Interviewer: A cysteine in one strand of the target, UPF0102 protein L8106_15964, offers its backbone to a 63-residue minibinder.

The target sequence is: MTIPFSSRNSSSQSQKIGTLGEQLVQAWLKQQGWEILFHQYRCRWGEIDLIAREVKDPKVQSKLDSTVIFVEVKTRSKRNWDSDGLLAITPSKQTKLIKSAQIFLSDHPELADSPCRFDVALVRCDRSLAFNFNSDSKTMAQKPSFPTLTLSQPIEFRGYQLIIQNYIQSAFGDDS

The starting binder is: SPIPRLFRIERREVASGGVEYIVSKTHRGRTVAYTLRFPAGTSDAEIREAKRRAYRAIRKAFQ

Here is the predicted structure of the unmutated complex.
Amino acid sequence: MTIPFSSRNSSSQSQKIGTLGEQLVQAWLKQQGWEILFHQYRCRWGEIDLIAREVKDPKVQSKLDSTVIFVEVKTRSKRNWDSDGLLAITPSKQTKLIKSAQIFLSDHPELADSPCRFDVALVRCDRSLAFNFNSDSKTMAQKPSFPTLTLSQPIEFRGYQLIIQNYIQSAFGDDS
Amino acid sequence: SPIPRLFRIERREVASGGVEYIVSKTHRGRTVAYTLRFPAGTSDAEIREAKRRAYRAIRKAFQ
């Protein structure tokens, strides 16, 4: 009689992969000219993975038109990859995300009149075979920040191969 | 093409030096709006809290 070791490790591994995926997308959005407002914004309706706003050229006439985006990050390994279903967000989840965004905007009145959009990022995250031998070493924790990121191009980070496989702007909206 | 907005706000200066805001949301042809009026000297924090309450009320009106 023993507690299943694999189920505990699977839960911890799933949290780690999800966090890495969110960190990757956060870094990519910063490189694309977005300011990250929140990571893992929580309210009574649920959690929004990333909230960001567009950083406009100061010569643009109005910063009041800066877009606020609410991003769902879906991170999967190669084994769990189902490309046809990975972009879909259930109607129930869409409703929770929209309600959470409205709470966020209500609590940040300076942003409430902003154009806003709901995006989905698909991240593939697999353990790198080239780094499994050293996965317990301190070198993983000492890796520098993310390099220049390009959609669909893999990077090596902390013993993982990470790819932003797809980024879908306006995946759903309040009028759906 | 314009990206949708979840809320709208209009600001008007009042002759006595105060400010008026009209906050609203339109969804599927229905509009809910609140007018907020503040005398001159009302703090930014007080105005912000009143806006927050108005947006919350609009949100609840649409469920």

How do they meet?

Designer: Structures and outcomes here are computed rather than measured, with each effect drawn from a comparison of predicted interfaces. That cysteine, Cys116, forms a backbone hydrogen bond with binder Pro4. The surrounding binder loop, Ile3 to Phe7, covers target residues including Leu105 and Pro115, while a binder helix lies along the target from Gln102 to Ala112.

Interviewer: The first design takes binder Ile9 to Ala, in a strand where isoleucine rests against target Asp113. What happens?

Designer: The predicted effect is strongly positive, making this the best design so far. Alanine still touches Asp113, so the contacts don't explain the gain. Perhaps the branched isoleucine fits awkwardly here.

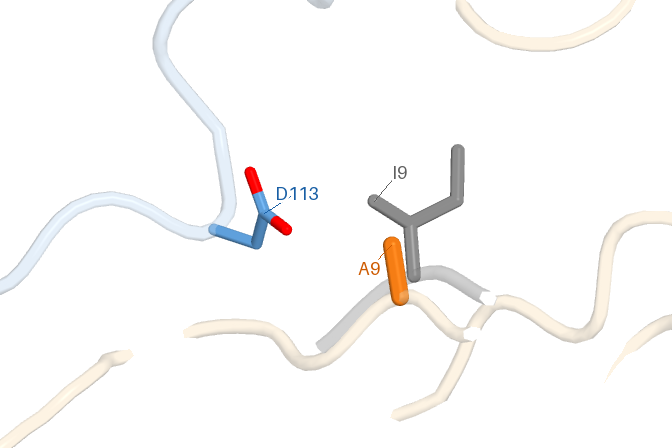
Binder Ile9 to Ala beside target Asp113, with the old side chain gray, the new one orange and the target blue. Only one of the repeated predictions is pictured each time, with dashes for its possible hydrogen bonds; some don't hold up in repeat predictions, and the text doesn't count them.

Interviewer: Building on that, what about Phe7 to Gly? This binder loop residue touches target Gln102, Leu105 and Ala112.

Designer: That is predicted to impair binding severely, so phenylalanine stays. No reliable pose emerges. Glycine probably leaves a hydrophobic patch uncovered and loosens the loop.

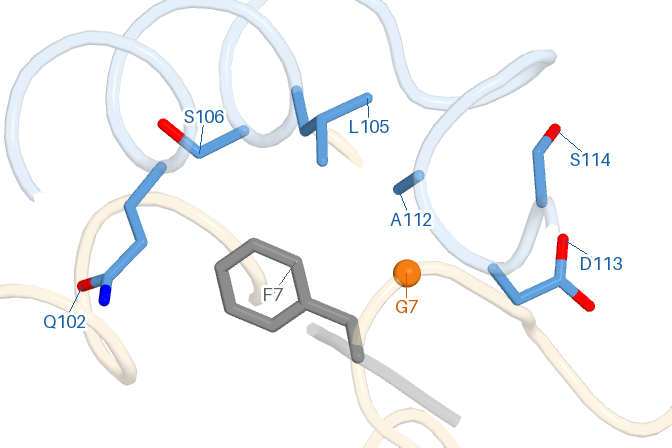
Binder Phe7 to Gly, overlaid on the earlier pose, with target Gln102, Leu105 and Ala112.

Interviewer: In the same loop, Arg5 hydrogen-bonds to the backbone of target Asp113 and lies against Pro115. How does Arg5 to Phe fare?

Designer: The predicted effect is strongly negative, and arginine is kept. The binder's placement becomes uncertain, plausibly because a phenyl ring cannot donate that hydrogen bond.

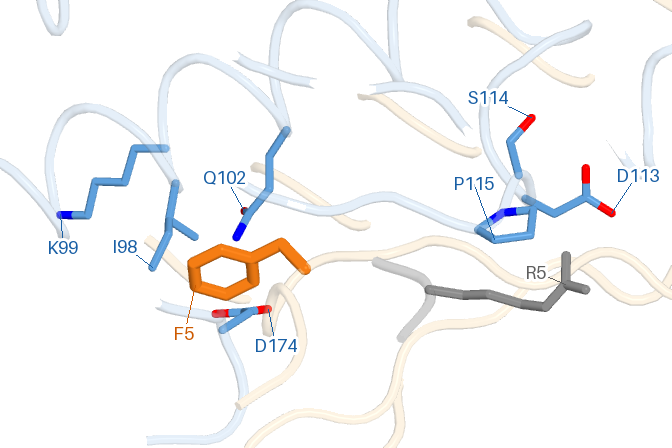
Binder Arg5 to Phe, overlaid on the earlier pose, with target Asp113, Ser114 and Pro115.

Interviewer: And binder Ile3 to Pro, where the loop's isoleucine touches target Pro115?

Designer: It is predicted to improve binding and joins Ala9 in the best design so far. Proline contacts target Pro115, Cys116 and Arg117. Farther away, binder Arg48 gains a hydrogen bond to the backbone of target Asp107, and binder Lys51 meets target Pro109. Proline restricts backbone rotation, which may hold the loop in a shape that suits the target strand.

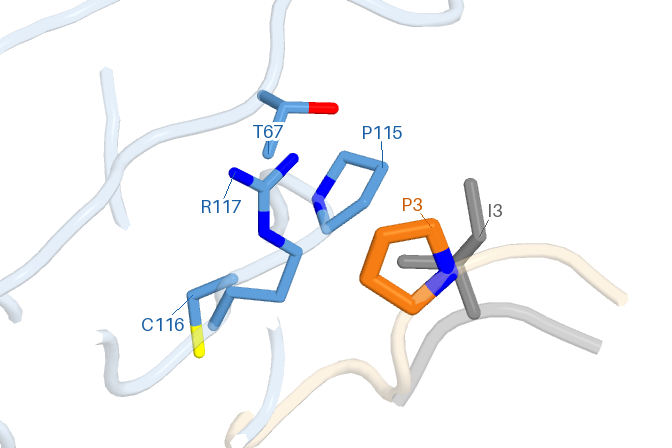
Binder Ile3 to Pro with target Thr67, Pro115, Cys116 and Arg117.

Interviewer: Back in the binder's strand, alanine sits against target Asp113. What does Ala9 to Gly do?

Designer: It is predicted to impair binding greatly, so Ala9 remains. There is no dependable pose to inspect. Losing the methyl group may remove that contact, and glycine's flexibility may destabilize the strand.

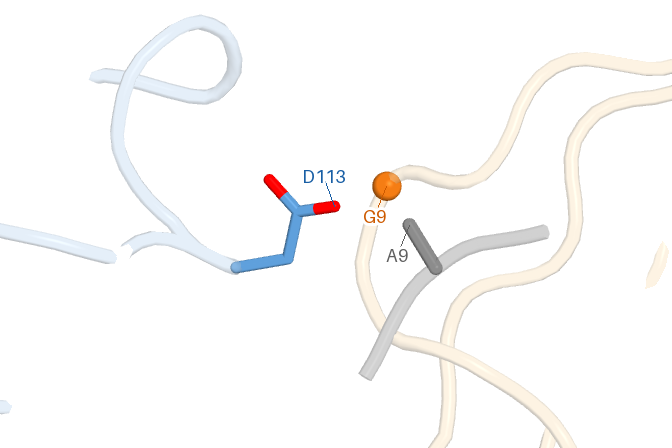
Binder Ala9 to Gly, overlaid on the earlier pose, with target Asp113.

Interviewer: Binder Arg5 now has a salt bridge to target Asp65, besides its Asp113 hydrogen bond and Pro115 contact. What about Arg5 to Tyr?

Designer: Arginine stays, because the predicted effect is strongly negative. Tyrosine lies against target Asp113, Ser114 and Pro115 but makes neither polar interaction, and binder Pro3 loses touch with target Cys116 and Arg117. Together with the phenylalanine result, this suggests that aromatic packing cannot replace arginine's charge and hydrogen bonding.

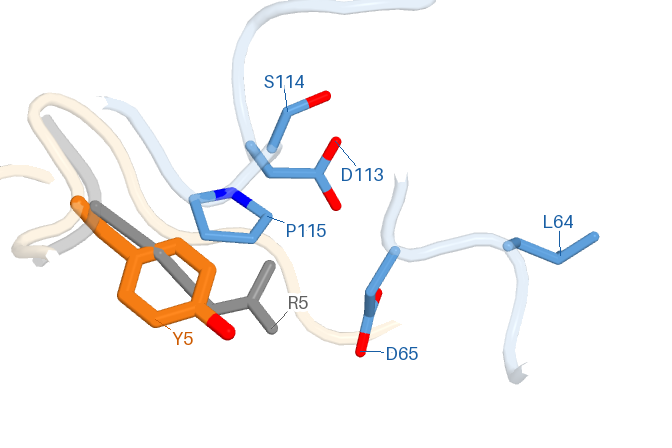
Binder Arg5 to Tyr with target Asp65, Asp113, Ser114 and Pro115.

Interviewer: What comes of binder Ala9 to Lys, again at the contact with target Asp113?

Designer: Predicted binding is about the same, and alanine is retained. Lysine keeps the contact and adds a salt bridge to Asp113, while binder Arg48 loses its hydrogen bond to target Asp107. These changes may offset each other. Since a long side chain fits, isoleucine's drawback seems more likely to be branching than size.

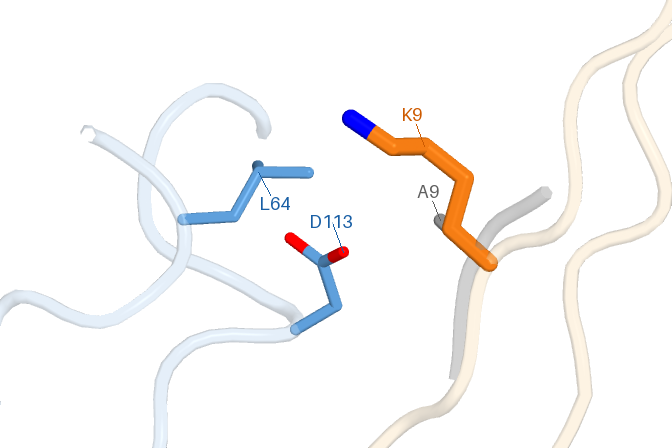
Binder Ala9 to Lys with target Leu64 and Asp113.

Interviewer: Binder Pro4 makes that backbone hydrogen bond with target Cys116. How does Pro4 to Thr compare?

Designer: The predicted effect is roughly neutral, so Pro4 carries on. Threonine makes the same bond, which probably explains the tolerance, as the bond uses no side-chain atoms. Nearby, binder Pro3 loses some packing while Leu6 and Phe7 gain some.

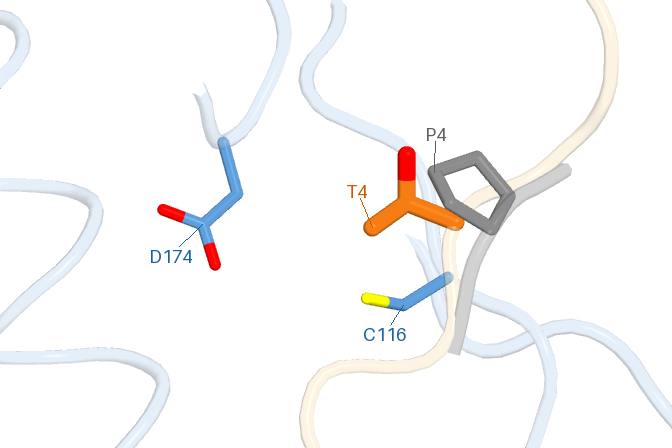
Binder Pro4 to Thr with target Cys116 and Asp174.

Interviewer: And binder Phe7 to Ile, with the ring currently against target Leu105 and Ala112?

Designer: This substitution is predicted to impair binding sharply and is dropped. The binder has no clear placement. With both isoleucine and glycine falling short, the patch appears to need the ring's reach or flat shape as well as its hydrophobicity.

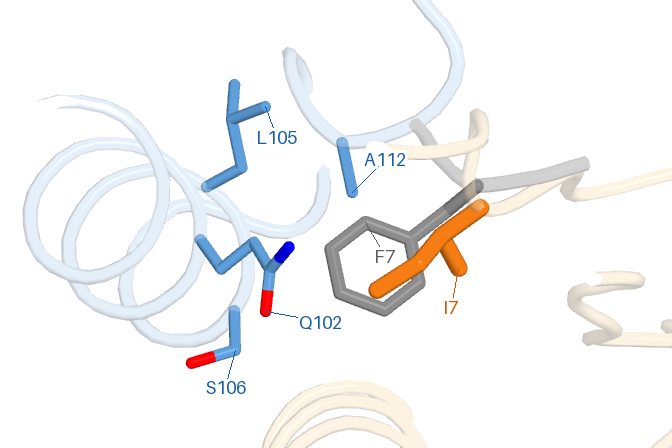
Binder Phe7 to Ile, overlaid on the earlier pose, with target Leu105 and Ala112.

Interviewer: On the binder's helix, Lys51 leans on target Pro109. What follows from Lys51 to Val?

Designer: A large negative effect is predicted, and lysine stays. The pose is too uncertain to assign contacts. Valine may be too short to reach Pro109, and its branching near the backbone generally suits helices poorly.

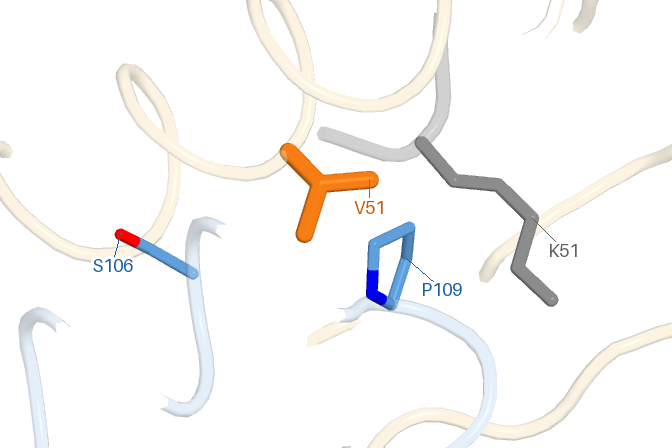
Binder Lys51 to Val with target Ser106 and Pro109.

Interviewer: Arg56, on the same helix, forms a salt bridge with target Asp107. What about Arg56 to Lys?

Designer: Predicted binding is essentially unchanged, and arginine is kept. Lysine only grazes target Ser106, and binder Arg48 loses its hydrogen bond to target Asp107. That particular salt bridge therefore seems dispensable, at least while the position stays positively charged.

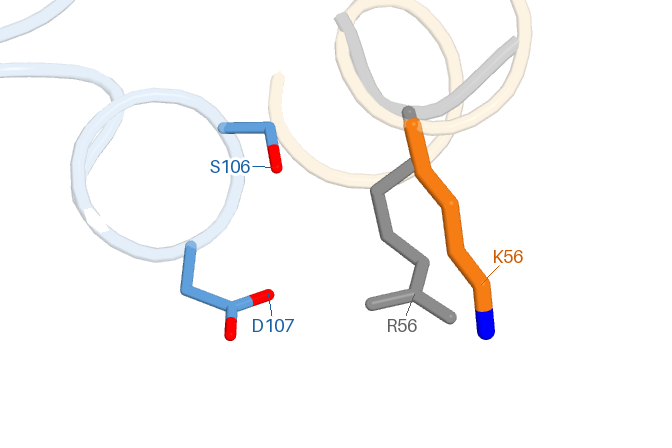
Binder Arg56 to Lys with target Ser106 and Asp107.

Interviewer: One turn away, binder Arg52 touches target Asp107 and Pro109 and forms a salt bridge with the aspartate. How does Arg52 to Phe do?

Designer: It is predicted to impair binding substantially, so it is set aside. Phenylalanine still touches Asp107, but the salt bridge and Pro109 contact disappear, as does binder Arg48's hydrogen bond to Asp107. A nonpolar ring is probably a poor partner for this acidic spot.

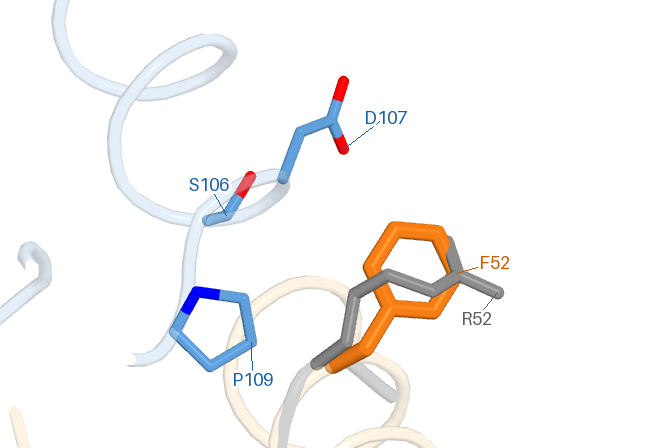
Binder Arg52 to Phe with target Ser106, Asp107 and Pro109.

Interviewer: In the binder's loop, Pro3 rests on target Pro115, Cys116 and Arg117. What does Pro3 to Arg bring?

Designer: The predicted effect is negative, leaving proline in place. Arginine touches target Thr67 and Pro115 but brings its positive charge close to Arg117. Repulsion and a more flexible loop could both contribute.

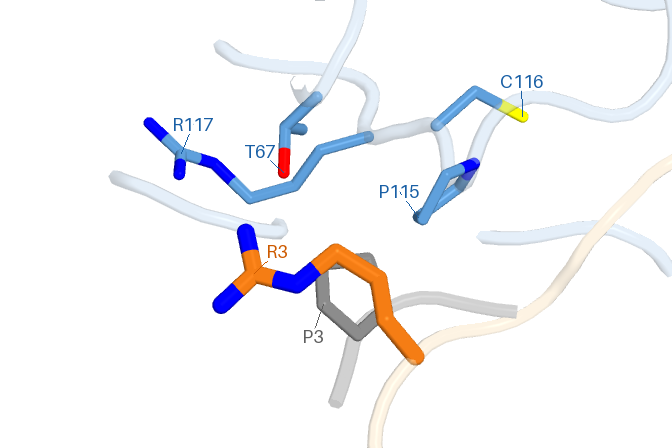
Binder Pro3 to Arg with target Thr67, Pro115, Cys116 and Arg117.

Interviewer: Tyr55 reaches from the binder's helix to target Ser106, Pro109 and Ala112. What happens with Tyr55 to Gln?

Designer: Glutamine is predicted to impair binding greatly, so tyrosine remains. No trustworthy arrangement of the complex appears. A smaller polar side chain presumably cannot cover the surface that the broad ring spans.

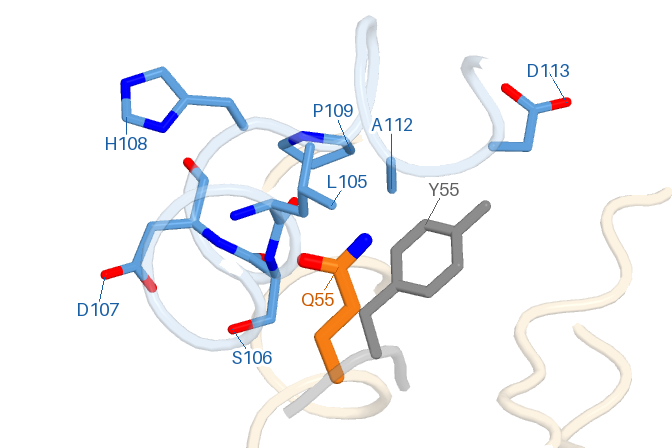
Binder Tyr55 to Gln, overlaid on the earlier pose, with target Ser106, Pro109 and Ala112.

Interviewer: And Leu6 to Tyr, in the binder's loop, where leucine sits among target Leu105, Cys116 and Asp174?

Designer: Here the predicted effect is strongly negative, and leucine is retained. The binder cannot be placed with confidence. The space may be too tight for tyrosine's longer, rigid side chain, or may offer its hydroxyl no suitable partner.

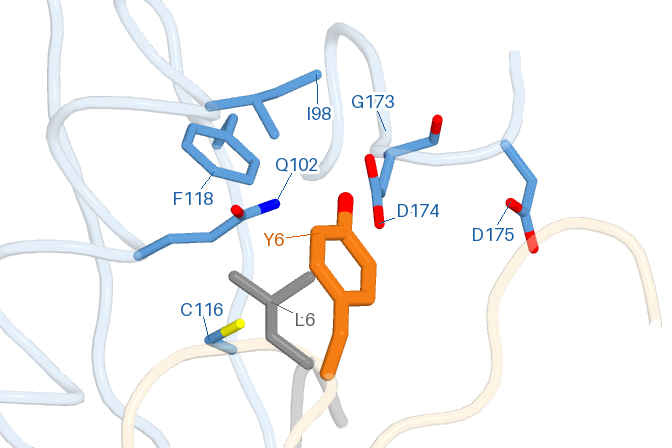
Binder Leu6 to Tyr, overlaid on the earlier pose, with target Cys116, Phe118 and Asp174.

Interviewer: On the binder's helix, Arg59 contacts target Gln102 and Ile103 and hydrogen-bonds to Ser106. What about Arg59 to Ile?

Designer: The predicted effect is positive, and this becomes the best design so far. Isoleucine keeps the Gln102 and Ile103 contacts without the hydrogen bond. A compact hydrophobic side chain may suit Ile103 better. Shifts elsewhere could matter too: binder Arg5 and Phe7 gain packing, while Pro3 and Arg52 lose some.

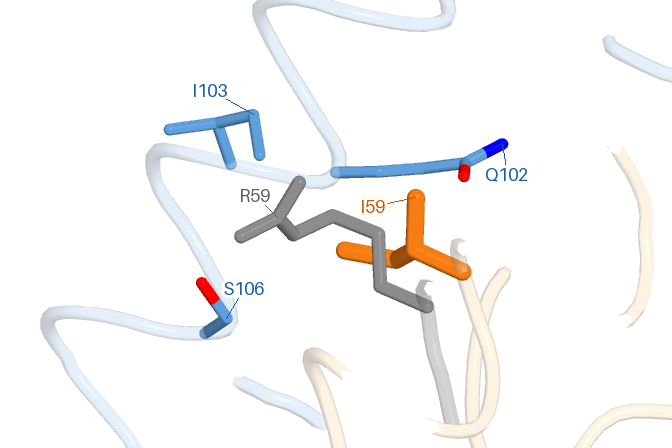
Binder Arg59 to Ile with target Gln102, Ile103 and Ser106.

Interviewer: From there, how does binder Ile59 to Gln fare, replacing the isoleucine against target Gln102 and Ile103?

Designer: It is predicted to impair binding, so isoleucine stays. Glutamine touches the same residues, but binder Arg56 loses its contact with target Ile103 and its hydrogen bond to Ser106. Since arginine and glutamine both trail isoleucine, this position seems to prefer a nonpolar side chain.

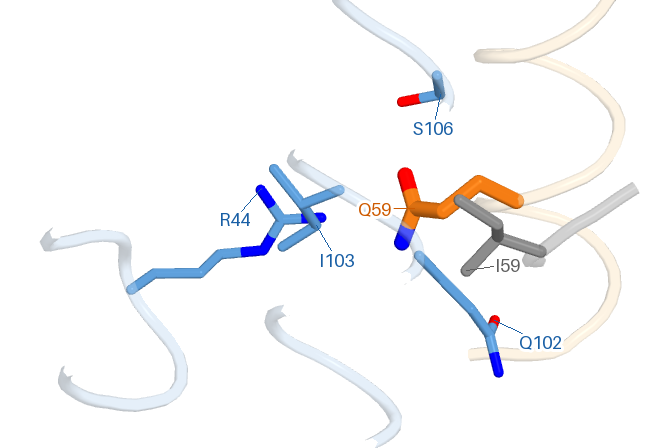
Binder Ile59 to Gln with target Gln102, Ile103 and Ser106.

Interviewer: Which design ranks highest overall?

Designer: The one combining Ile3 to Pro, Ile9 to Ala and Arg59 to Ile. It is predicted to bind far better than the start, with a confidently modelled interface.

Its sequence is: SPPPRLFRAERREVASGGVEYIVSKTHRGRTVAYTLRFPAGTSDAEIREAKRRAYRAIIKAFQ

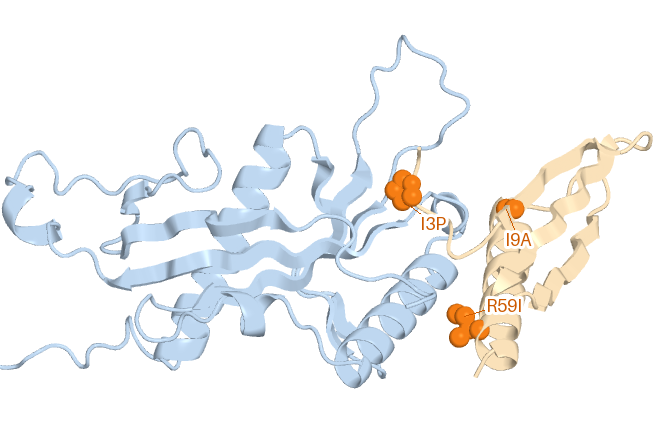
The final complex, with the target pale blue, the binder pale orange and the side chains that differ from the start as orange spheres.

Interviewer: What does this target want from a binder?

Designer: The predictions favor a loop that pairs its backbone with target Cys116 and carries well-fitted hydrophobic side chains, Leu6 and Phe7, onto target Leu105. That loop does best with a rigid proline at position 3 and with Arg5 reaching target Asp65 and the Asp113 backbone. In the adjoining binder strand, position 9 suits alanine or lysine, neither of which is branched.

On the binder's helix, they favor the long side chain of Lys51 and the ring of Tyr55 against target Pro109, and nonpolar Ile59 beside target Ile103. Arginine is preferred over phenylalanine at position 52, although its contacts do not persist in the final design. Binder positions 4 and 56 are more forgiving, accepting threonine and lysine respectively.

In the binder, the predictions argue against glycine at 7 or 9, aromatic replacements at 5, 6 or 52, smaller side chains at 7, 51 or 55, and a positive charge at 3, next to target Arg117.